Interviewer: The target is a winged helix-turn-helix transcriptional regulator from Streptomycetaceae, and the site in question has one acidic residue, an aspartate, among mostly nonpolar side chains. The binder is a 68-residue minibinder. Here are the two starting sequences.

Target: MDSVNSPRGVAKAAGAVTSMQLEQGCTTRRVFDLIADKWMLSILCVLSEGTARYSALQRAVVGITPKVLTQHLRSLESSGLLTRTVYPVVPPHVEYELTDLGRSLRQALQPLLVWGESHLDEVEQAQSAHQQ
Starting design: SPTEQAAGAAKFLLAIFAEVLATLNPPEEVQQSFVREIRRFLDKIPRDDPRGREIRRAFEEVERARRQ

Computed backbone of the complex, before any changes:
């Protein structure tokens, strides 16, 4: 019996946090969508290496369309995860950079990614045995 | 303002942490990574700020639940 990480207690606490988020116009839907979206993770990873222009992001995030990239960049900016800076030069260019929050989120997620990699063999072995 | 930004950041990370706990039940190392980052932003909020008090109360509730 696992009493250390009670799912019911965590679900109740999640509801309390959700109530606080509604006061700032941020929704639980948007919070979960950020961590469940492969494009968001890819963008966060690229920007964790430094400031980038739109075209560099598009090249680094293989397979993303301009429409989807623009939508995700707007969502990340509105959530406070990156800043967008327009440089008044000719031709003008735009750069994106993670905020302290964006870097913190990327750091908080790192052990989850490491955990997933460390357990891939166990998952693959279990899947092979199940399918036999 | 810096306090407003820190409060927004702490709320945001706490919301993700609560969802990750409820959905994935991740190992302790993952949980501690979130806890460290949430505490970092909470430390930027004056103890007498009502937003900080609200967030700390919610964080304590999440902490209590995950330790149960």
């Amino acid at each position: 019996m696992d009493s250390v990480n009670s799912p019911r207690g965590v679900a109740k606490a999640a509801g309390a946090v959700t109530s606080m988020q509604l006061e700032q116009g941020c929704t639980t839907r948007r919070v979960f969508d950020l961590i469940a979206d492969k494009w968001m993770l890819s963008i966060l990873c690229v920007l964790s290496e430094g400031t980038a222009r739109y075209s560099a992001l598009q090249r680094a995030v293989v397979g993303i369309t301009p429409k989807v990239l623009t939508q995700h960049l707007r969502s990340l900016e509105s959530s406070g995860l990156l800043t967008r800076t327009v440089y008044p030069v000719v031709p003008p260019h735009v750069e994106y950079e993670l905020t302290d929050l964006g870097r913190s989120l990327r750091q908080a997620l790192q052990p989850l990614l490491v955990w997933g990699e460390s357990h891939l063999d166990e998952v693959e072995q279990a899947q092979s045995a199940h399918q036999q | 303002s810096p306090t407003e930004q820190a409060a927004g950041a702490a709320k945001f990370l706490l919301a993700i942490f609560a969802e990750v706990l409820a959905t994935l039940n991740p190992p302790e190392e993952v949980q501690q990574s979130f806890v460290r980052e949430i505490r970092r932003f909470l430390d930027k909020i004056p103890r007498d700020d009502p937003r900080g008090r609200e967030i700390r109360r919610a964080f304590e509730e999440v902490e209590r639940a995950r330790r149960q």

What does the starting design do with that aspartate?

Designer: The aspartate is the target's D100, and the binder's helix 2 meets it with two basic residues, R40 and K44, each forming a salt bridge. F41, on the same helix, packs against D100, L101 and S104. Helix 1 supplies much of the nonpolar contact, and helix 3 adds a smaller share. Everything here, structures and binding outcomes alike, is a computed prediction; nothing has been measured.

Interviewer: The first round makes A18→Q on helix 1 plus E37→I on helix 2. What happens?

Designer: Predicted affinity decreases sharply, so the starting design remains the running best. Before the change, A18 packs against the target's A14, while E37 touches S104 and hydrogen-bonds to it. The model finds no binding arrangement it trusts for the variant, so the new contacts can't be read. One likely factor is that isoleucine cannot replace E37's hydrogen bond, though the two mutations aren't separated.

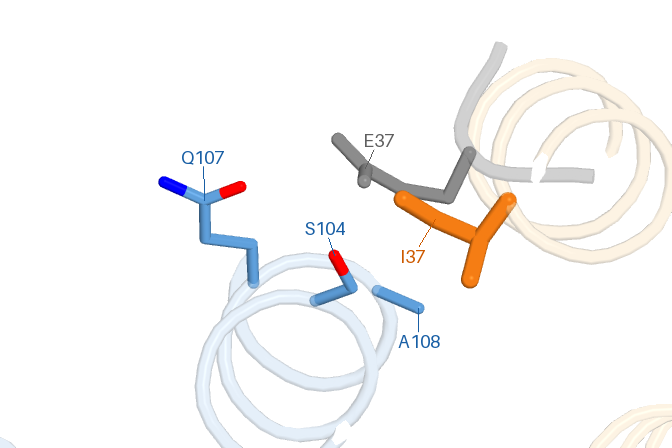
E37→I on the binder, with the old side chain in gray, the new one in orange and the target's S104, Q107 and A108 in blue. Here and below, any dashes link polar atoms that lie close in one sampled model; the discussion ignores those that don't recur across predictions.

Interviewer: Next come R40→Y and F41→V on helix 2, with R67→Y on helix 3. How does this round fare?

Designer: Computed binding goes down by a large margin, and the running best stands. R40 has its salt bridge with D100, and F41 covers D100, L101 and S104; R67 has no lasting contact to lose. The docked position of the variant is too uncertain to interpret. Tyrosine has no positive charge to offer D100, and valine is smaller than phenylalanine, so either change could plausibly contribute.

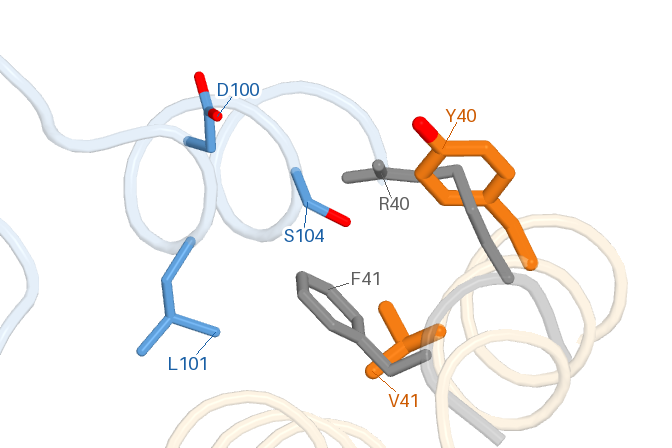
F41→V and R40→Y on the binder, beside the target's D100, L101 and S104.

Interviewer: K11→Q and I16→M on helix 1, plus A58→L on helix 3?

Designer: Predicted affinity holds about level, so the mutations are not carried forward. Q11 still touches M20 and Q21; it gives up the hydrogen bond from K11's backbone to Q21 but gains one to Q24. M16 keeps I16's contacts with V31, I35 and L105. L58 keeps A58's contact with M20 and adds A16 and V17. That added nonpolar contact brings no overall predicted gain here, and the contacts don't say why.

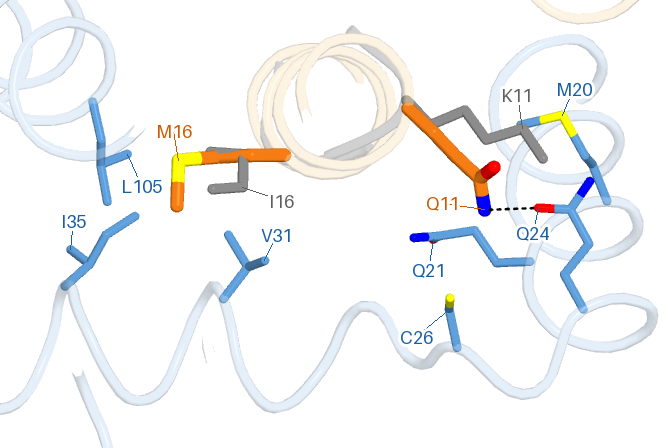
I16→M and K11→Q on the binder, with the target's M20, Q21, Q24, C26, V31, I35 and L105.

Interviewer: Now three changes along helix 1 of the starting design: L13→M, L14→Q and E19→I.

Designer: Computed binding drops steeply; the running best is unchanged. L13 normally packs against L101 and L105, L14 against V17, and E19 against F32. No dependable pose emerges for the variant. Putting polar glutamine where L14 meets a valine is a plausible cost, but the other two mutations may matter as well.

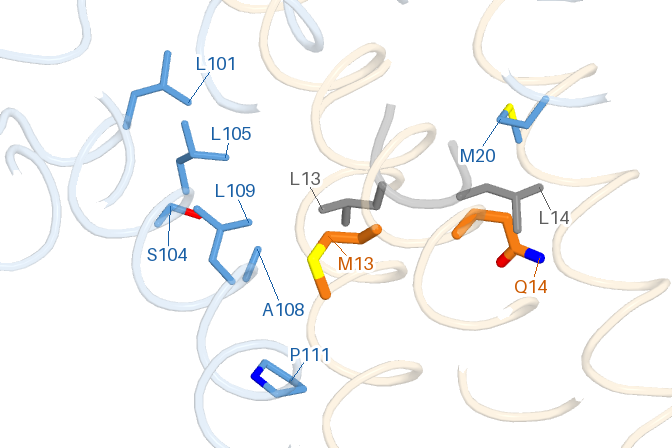
L13→M and L14→Q on the binder, near the target's M20, L101, S104, L105, A108, L109 and P111.

Interviewer: What about K11→I on helix 1, with Q31→R and R40→E on helix 2?

Designer: This round brings a large decrease in predicted affinity, and the starting design stays in front. K11 touches M20 and Q21, with a backbone hydrogen bond to Q21; Q31 has no steady partner; R40 pairs with D100. The variant's pose can't be trusted. R40→E probably hurts, since it sets a negative charge near the negative D100, but its share can't be isolated.

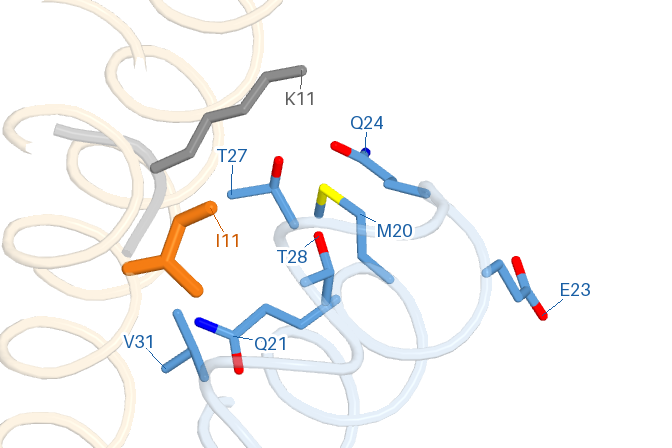
K11→I on the binder, among the target's M20, Q21, E23, Q24, T27, T28 and V31.

Interviewer: The following round returns to helix 1 with L14→N, E19→V and L21→Y.

Designer: Again computed binding goes down heavily, and nothing carries over. L14 loses its known contact with V17, E19 its contact with F32, and L21 only a light touch on V10. The prediction leaves the new side chains without a reliable position. Asparagine is polar and smaller than leucine, a likely poor match for V17, though three mutations share the result.

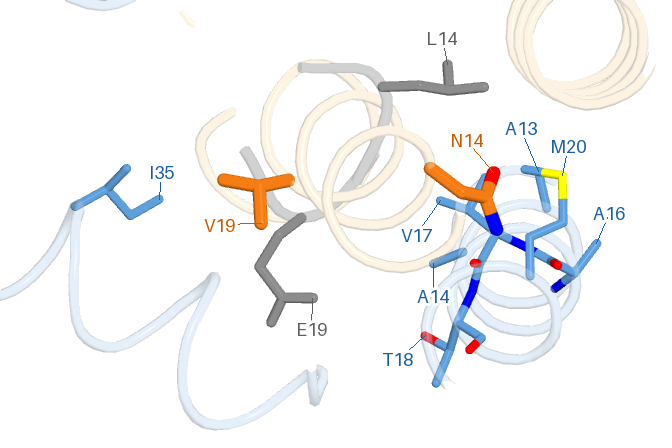
E19→V and L14→N on the binder, laid onto the earlier design's pose, with the target's A13, A14, A16, V17, T18, M20 and I35.

Interviewer: L13→S and A15→V on helix 1, together with F34→L on helix 2?

Designer: Predicted affinity falls far below that of the running best, which is kept. The side chains being replaced are L13, against L101 and L105; A15, against Q21; and F34, against A108. How the variant would sit is unclear. Serine is small and polar, so it probably covers the two target leucines poorly, but that is only one of three changes.

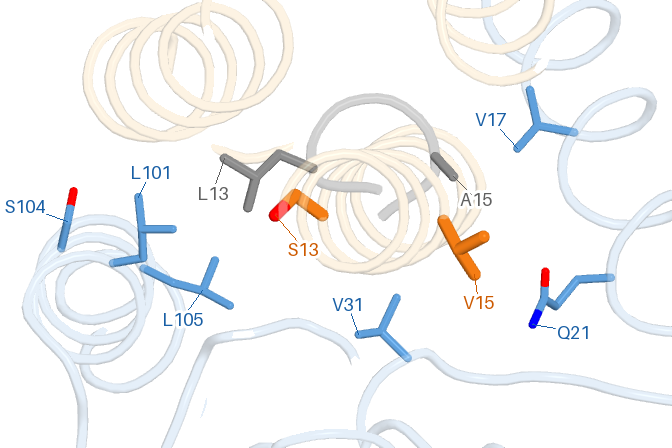
A15→V and L13→S on the binder, facing the target's V17, Q21, V31, L101, S104 and L105.

Interviewer: Here two small residues on helix 1 become larger, A9→F and A18→M, while F41→L changes helix 2.

Designer: The result is another steep fall in computed binding, with the same design still leading. A9 packs against L101, A18 against A14, and F41 against D100, L101 and S104. Again there is no trustworthy new pose. The larger side chains may not fit where the alanines do, and leucine lacks F41's aromatic ring; the round cannot tell these effects apart.

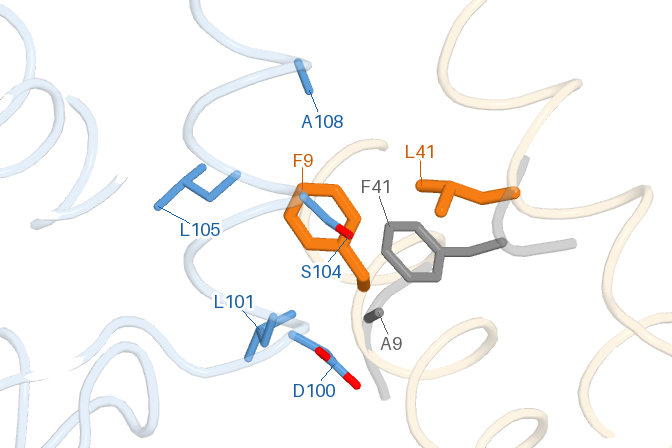
A9→F and F41→L on the binder, with the target's D100, L101, S104, L105 and A108.

Interviewer: E19→R on helix 1, F41→Y on helix 2 and E54→L on helix 3 make up the next round.

Designer: Predicted affinity decreases, plainly but not drastically, and the running best holds. E19 contacts F32, F41 spans D100, L101 and S104, and E54 touches M20. The replacements have no pose firm enough to read. Tyrosine keeps the ring but adds a polar hydroxyl, which may suit L101 less well. The drop can't be assigned to any one mutation.

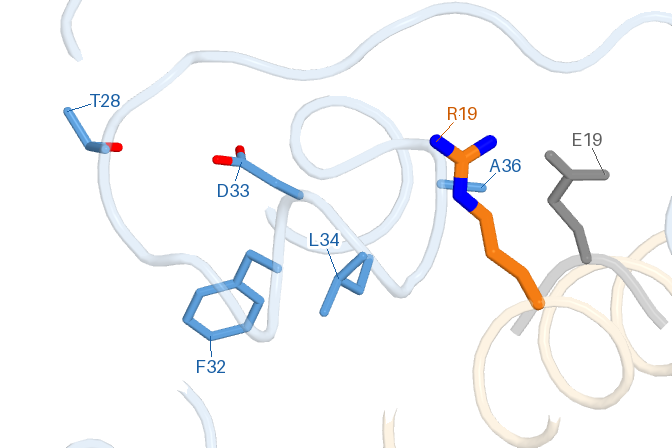
E19→R on the binder, near the target's T28, F32, D33, L34 and A36.

Interviewer: Still from the starting design: A22→V on helix 1, S33→A on helix 2 and A58→L on helix 3.

Designer: Predicted affinity increases, and all three mutations enter the running best. L58 again extends the M20 contact to A16 and V17. A33 gives up S33's side-chain hydrogen bond to the backbone of A108, but packs against both A108 and P111. V22 has only slight contact with A11 and A14. Elsewhere, L24 gains W115 and R40 gains a hydrogen bond to S104. More nonpolar contact probably helps, though the gain belongs to the set.

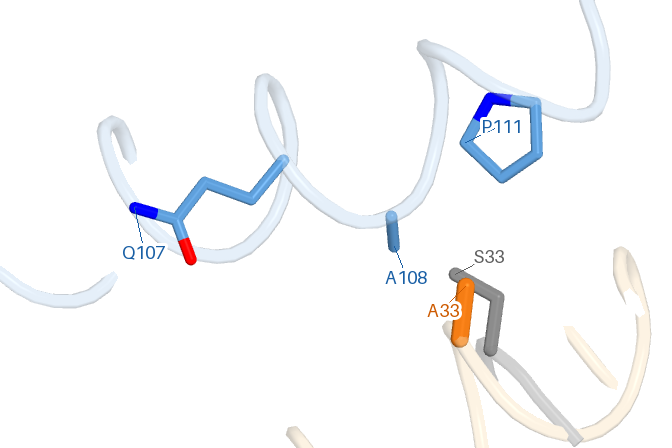
S33→A on the binder, with the target's Q107, A108 and P111.

Interviewer: On that new running best, F41→L on helix 2 and E61→Q on helix 3?

Designer: Computed binding goes down a long way, so neither is kept. F41 is still packed against D100, L101 and S104, whereas E61 only grazes A13 and A16. The variant yields no reliable pose. Losing the ring at 41 is the likelier cause, given how much more contact F41 makes, but E61→Q changes alongside it.

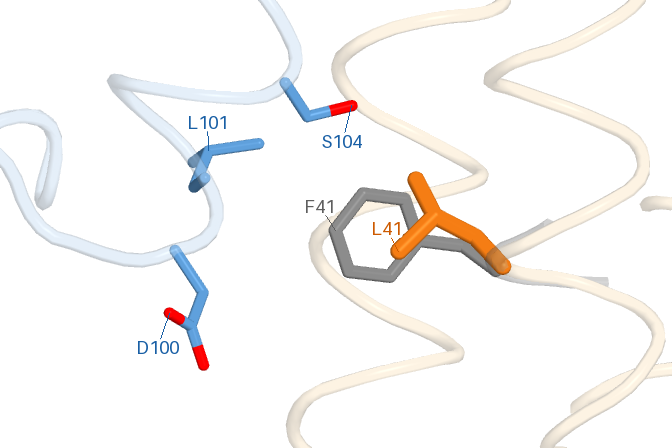
F41→L on the binder, beside the target's D100, L101 and S104.

Interviewer: Then F34→K on helix 2 is paired with L58→F on helix 3.

Designer: A large predicted loss of affinity follows, and the running best keeps both original residues. F34 packs against A108; L58 reaches A16, V17 and M20. The replacement contacts are unresolved. Lysine brings a charge to a nonpolar contact, and phenylalanine may be too bulky where leucine fits. Either could contribute.

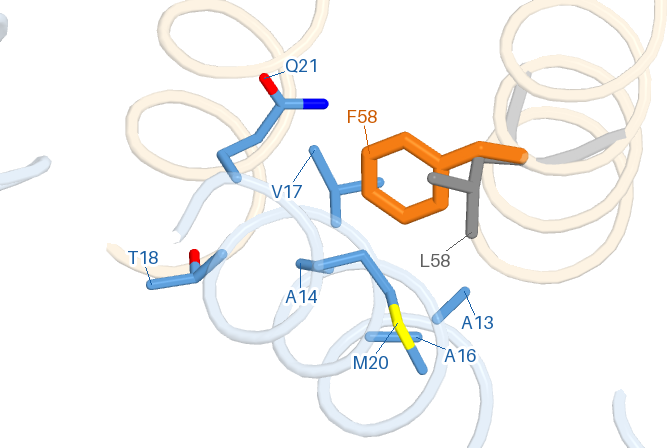
L58→F on the binder, laid onto the earlier design's pose, with the target's A13, A14, A16, V17, T18, M20 and Q21.

Interviewer: P26→W in the loop, A33→M on helix 2 and R66→V on helix 3: what do they do?

Designer: They send computed binding sharply down, leaving the running best as it is. P26 packs against W115, A33 against A108 and P111, and R66 lightly against V10. Where the new side chains settle is anyone's guess. Two of them are much larger than what they replace, so crowding is possible but unproven.

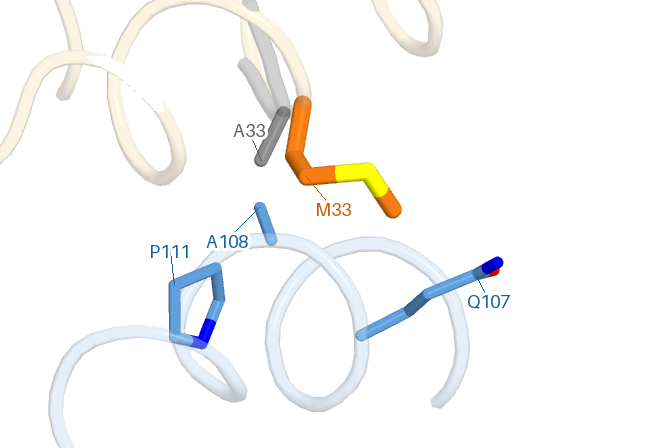
A33→M on the binder, with the target's Q107, A108 and P111.

Interviewer: The next set is F12→M on helix 1, F41→L on helix 2 and V62→A on helix 3.

Designer: Predicted affinity decreases greatly, and none of the set is retained. This time the new pose is readable, and it has shifted. F12 contacts V31, L34, L81 and L101; M12 contacts M40 and L81. L41 keeps L101 but not D100 or S104, and A62 loses V62's contact with A13. L13 also loses L101. F34 and A33 both leave A108, while F34 picks up L109 and E37 picks up A108. Smaller or non-aromatic side chains probably hold this surface less well, but the three effects are mixed.

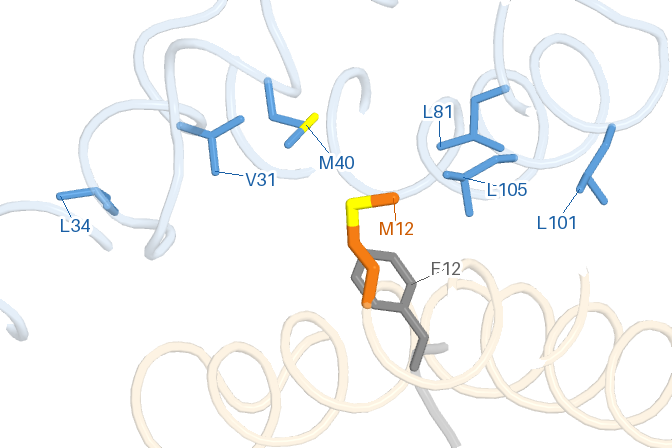
F12→M on the binder, among the target's V31, L34, M40, L81, L101 and L105.

Interviewer: F41→R on helix 2, with R66→K on helix 3?

Designer: Computed binding falls steeply, and the running best remains. F41 has its usual contacts with D100, L101 and S104; R66 barely meets V10. The variant has no well-defined pose. Arginine could in principle pair with D100, but it is a charged substitute for a ring that also covers L101, which may explain part of the loss.

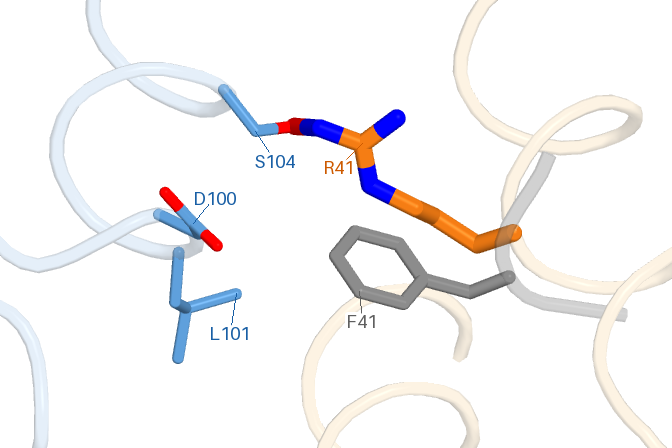
F41→R on the binder, beside the target's D100, L101 and S104.

Interviewer: Helix 1 takes L13→W, L14→I and T23→L, all nonpolar replacements.

Designer: Predicted affinity drops by a wide margin, so the originals stay. L13 packs against L101 and L105, L14 against V17, and T23 against F32 and A126. The model commits to no new arrangement. Tryptophan is much larger than leucine and may not fit, but the contacts don't settle which mutation matters most.

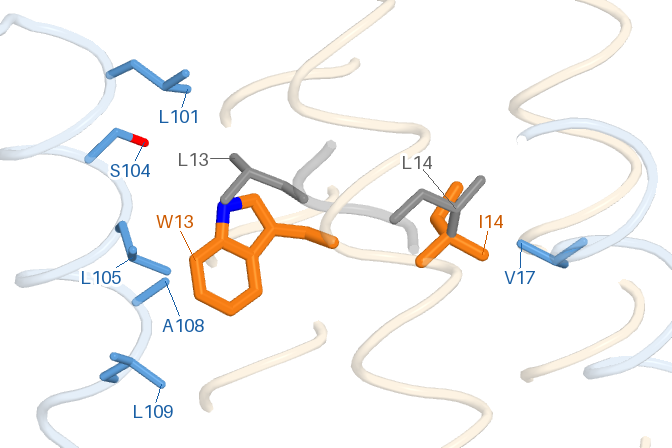
L13→W and L14→I on the binder, with the target's V17, L101, S104, L105, A108 and L109.

Interviewer: K11→I on helix 1, E37→W on helix 2 and E54→M on helix 3 come next.

Designer: Once more there is a pronounced decline in computed binding, and the running best is untouched. In this design K11 and E54 make only faint contact, with Q21 and M20 respectively. E37 touches S104 and hydrogen-bonds to it. No new pose is dependable. Tryptophan is bulky and lacks glutamate's charge, so E37→W is a reasonable suspect, not an isolated cause.

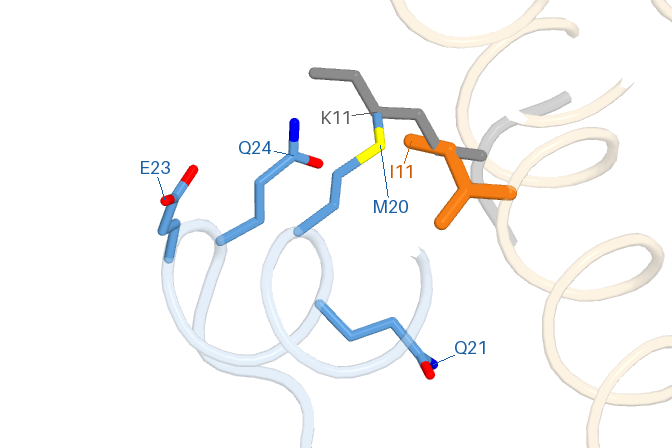
K11→I on the binder, near the target's M20, Q21, E23 and Q24.

Interviewer: Now K11→Q, F17→Y and T23→E, all on helix 1.

Designer: Computed binding goes up, and all three join the running best. Q11 packs against M20 and Q21 and hydrogen-bonds to Q21 and Q24. E23 gives up T23's contacts with F32 and A126 for a salt bridge with R30. E19 now packs against R30 and V31 and hydrogen-bonds to V31's backbone. Y17, like F17, has no steady target contact. Acidic side chains near the basic R30 probably help, although the gain is shared.

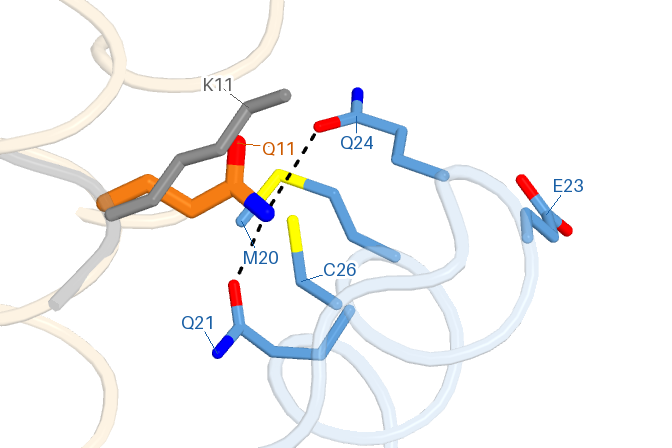
K11→Q on the binder, with the target's M20, Q21, E23, Q24 and C26.

Interviewer: To that design, add I16→M on helix 1 and R66→L on helix 3.

Designer: Predicted affinity increases again, and both mutations are kept. M16 holds on to V31 and L105 and adds L34. L66 packs against V10, where R66 makes only marginal contact with N5 and V10. A nonpolar side chain likely suits V10 better than a charged one, but the two contributions aren't separated.

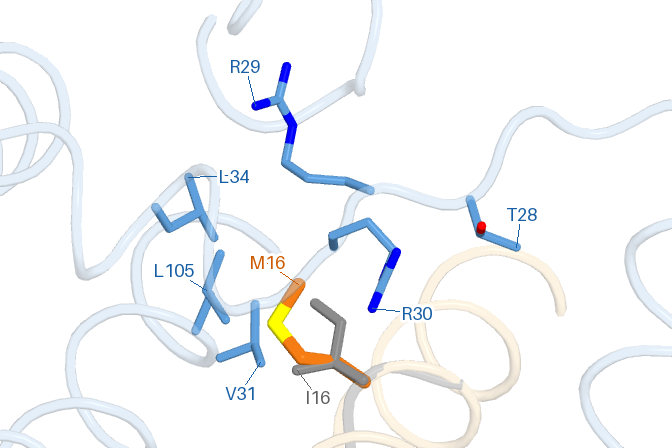
I16→M on the binder, with the target's T28, R29, R30, V31, L34 and L105.

Interviewer: Which design finishes as the overall best?

Designer: This last one. It carries K11→Q, I16→M, F17→Y, A22→V, T23→E, S33→A, A58→L and R66→L, and its predicted affinity is far higher than the starting design's.

Final design: SPTEQAAGAAQFLLAMYAEVLVELNPPEEVQQAFVREIRRFLDKIPRDDPRGREIRRLFEEVERALRQ

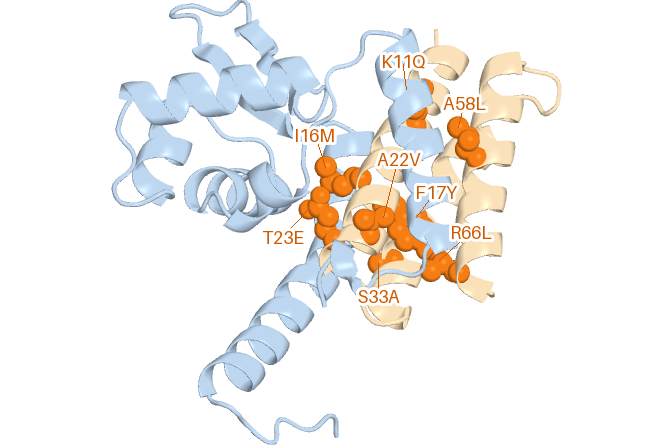
The whole final complex, with the target in pale blue, the binder in pale orange and the side chains that differ from the start as orange spheres.

Interviewer: What does this target want from a binder?

Designer: On helix 2, the predictions favor a basic residue at 40 and at 44 for D100, phenylalanine at 41 for L101 and its neighbors, and glutamate at 37 for S104. Every round that replaces 37, 40 or 41 loses predicted affinity, though always alongside other mutations. F34 and a small A33 serve A108; leucine or lysine at 34 and methionine at 33 appear only in losing rounds.

On helix 1, they favor nonpolar side chains at 12, 13 and 14, with leucine at 13 and 14 outlasting every tested replacement. Methionine at 16 suits V31, L34 and L105. Glutamine at 11 appears in a level round and a winning one, isoleucine only in losing ones. Glutamates at 19 and 23 answer R30. Small residues at 9 and 18 look safer than large ones, with the same caution about combined mutations.

On helix 3, leucine at 58 covers A16, V17 and M20, and leucine at 66 meets V10. At the far end of the site, L24, P27 and V30 supply nonpolar contact to L112, W115 and P111.

What to avoid, on these predictions, is a negative charge facing D100, polar side chains against the target's leucines and valines, and extra bulk where an alanine already fits. Most of this rests on mutations tested together, so each lesson is a lead to test singly, and whether the final design really binds remains unknown.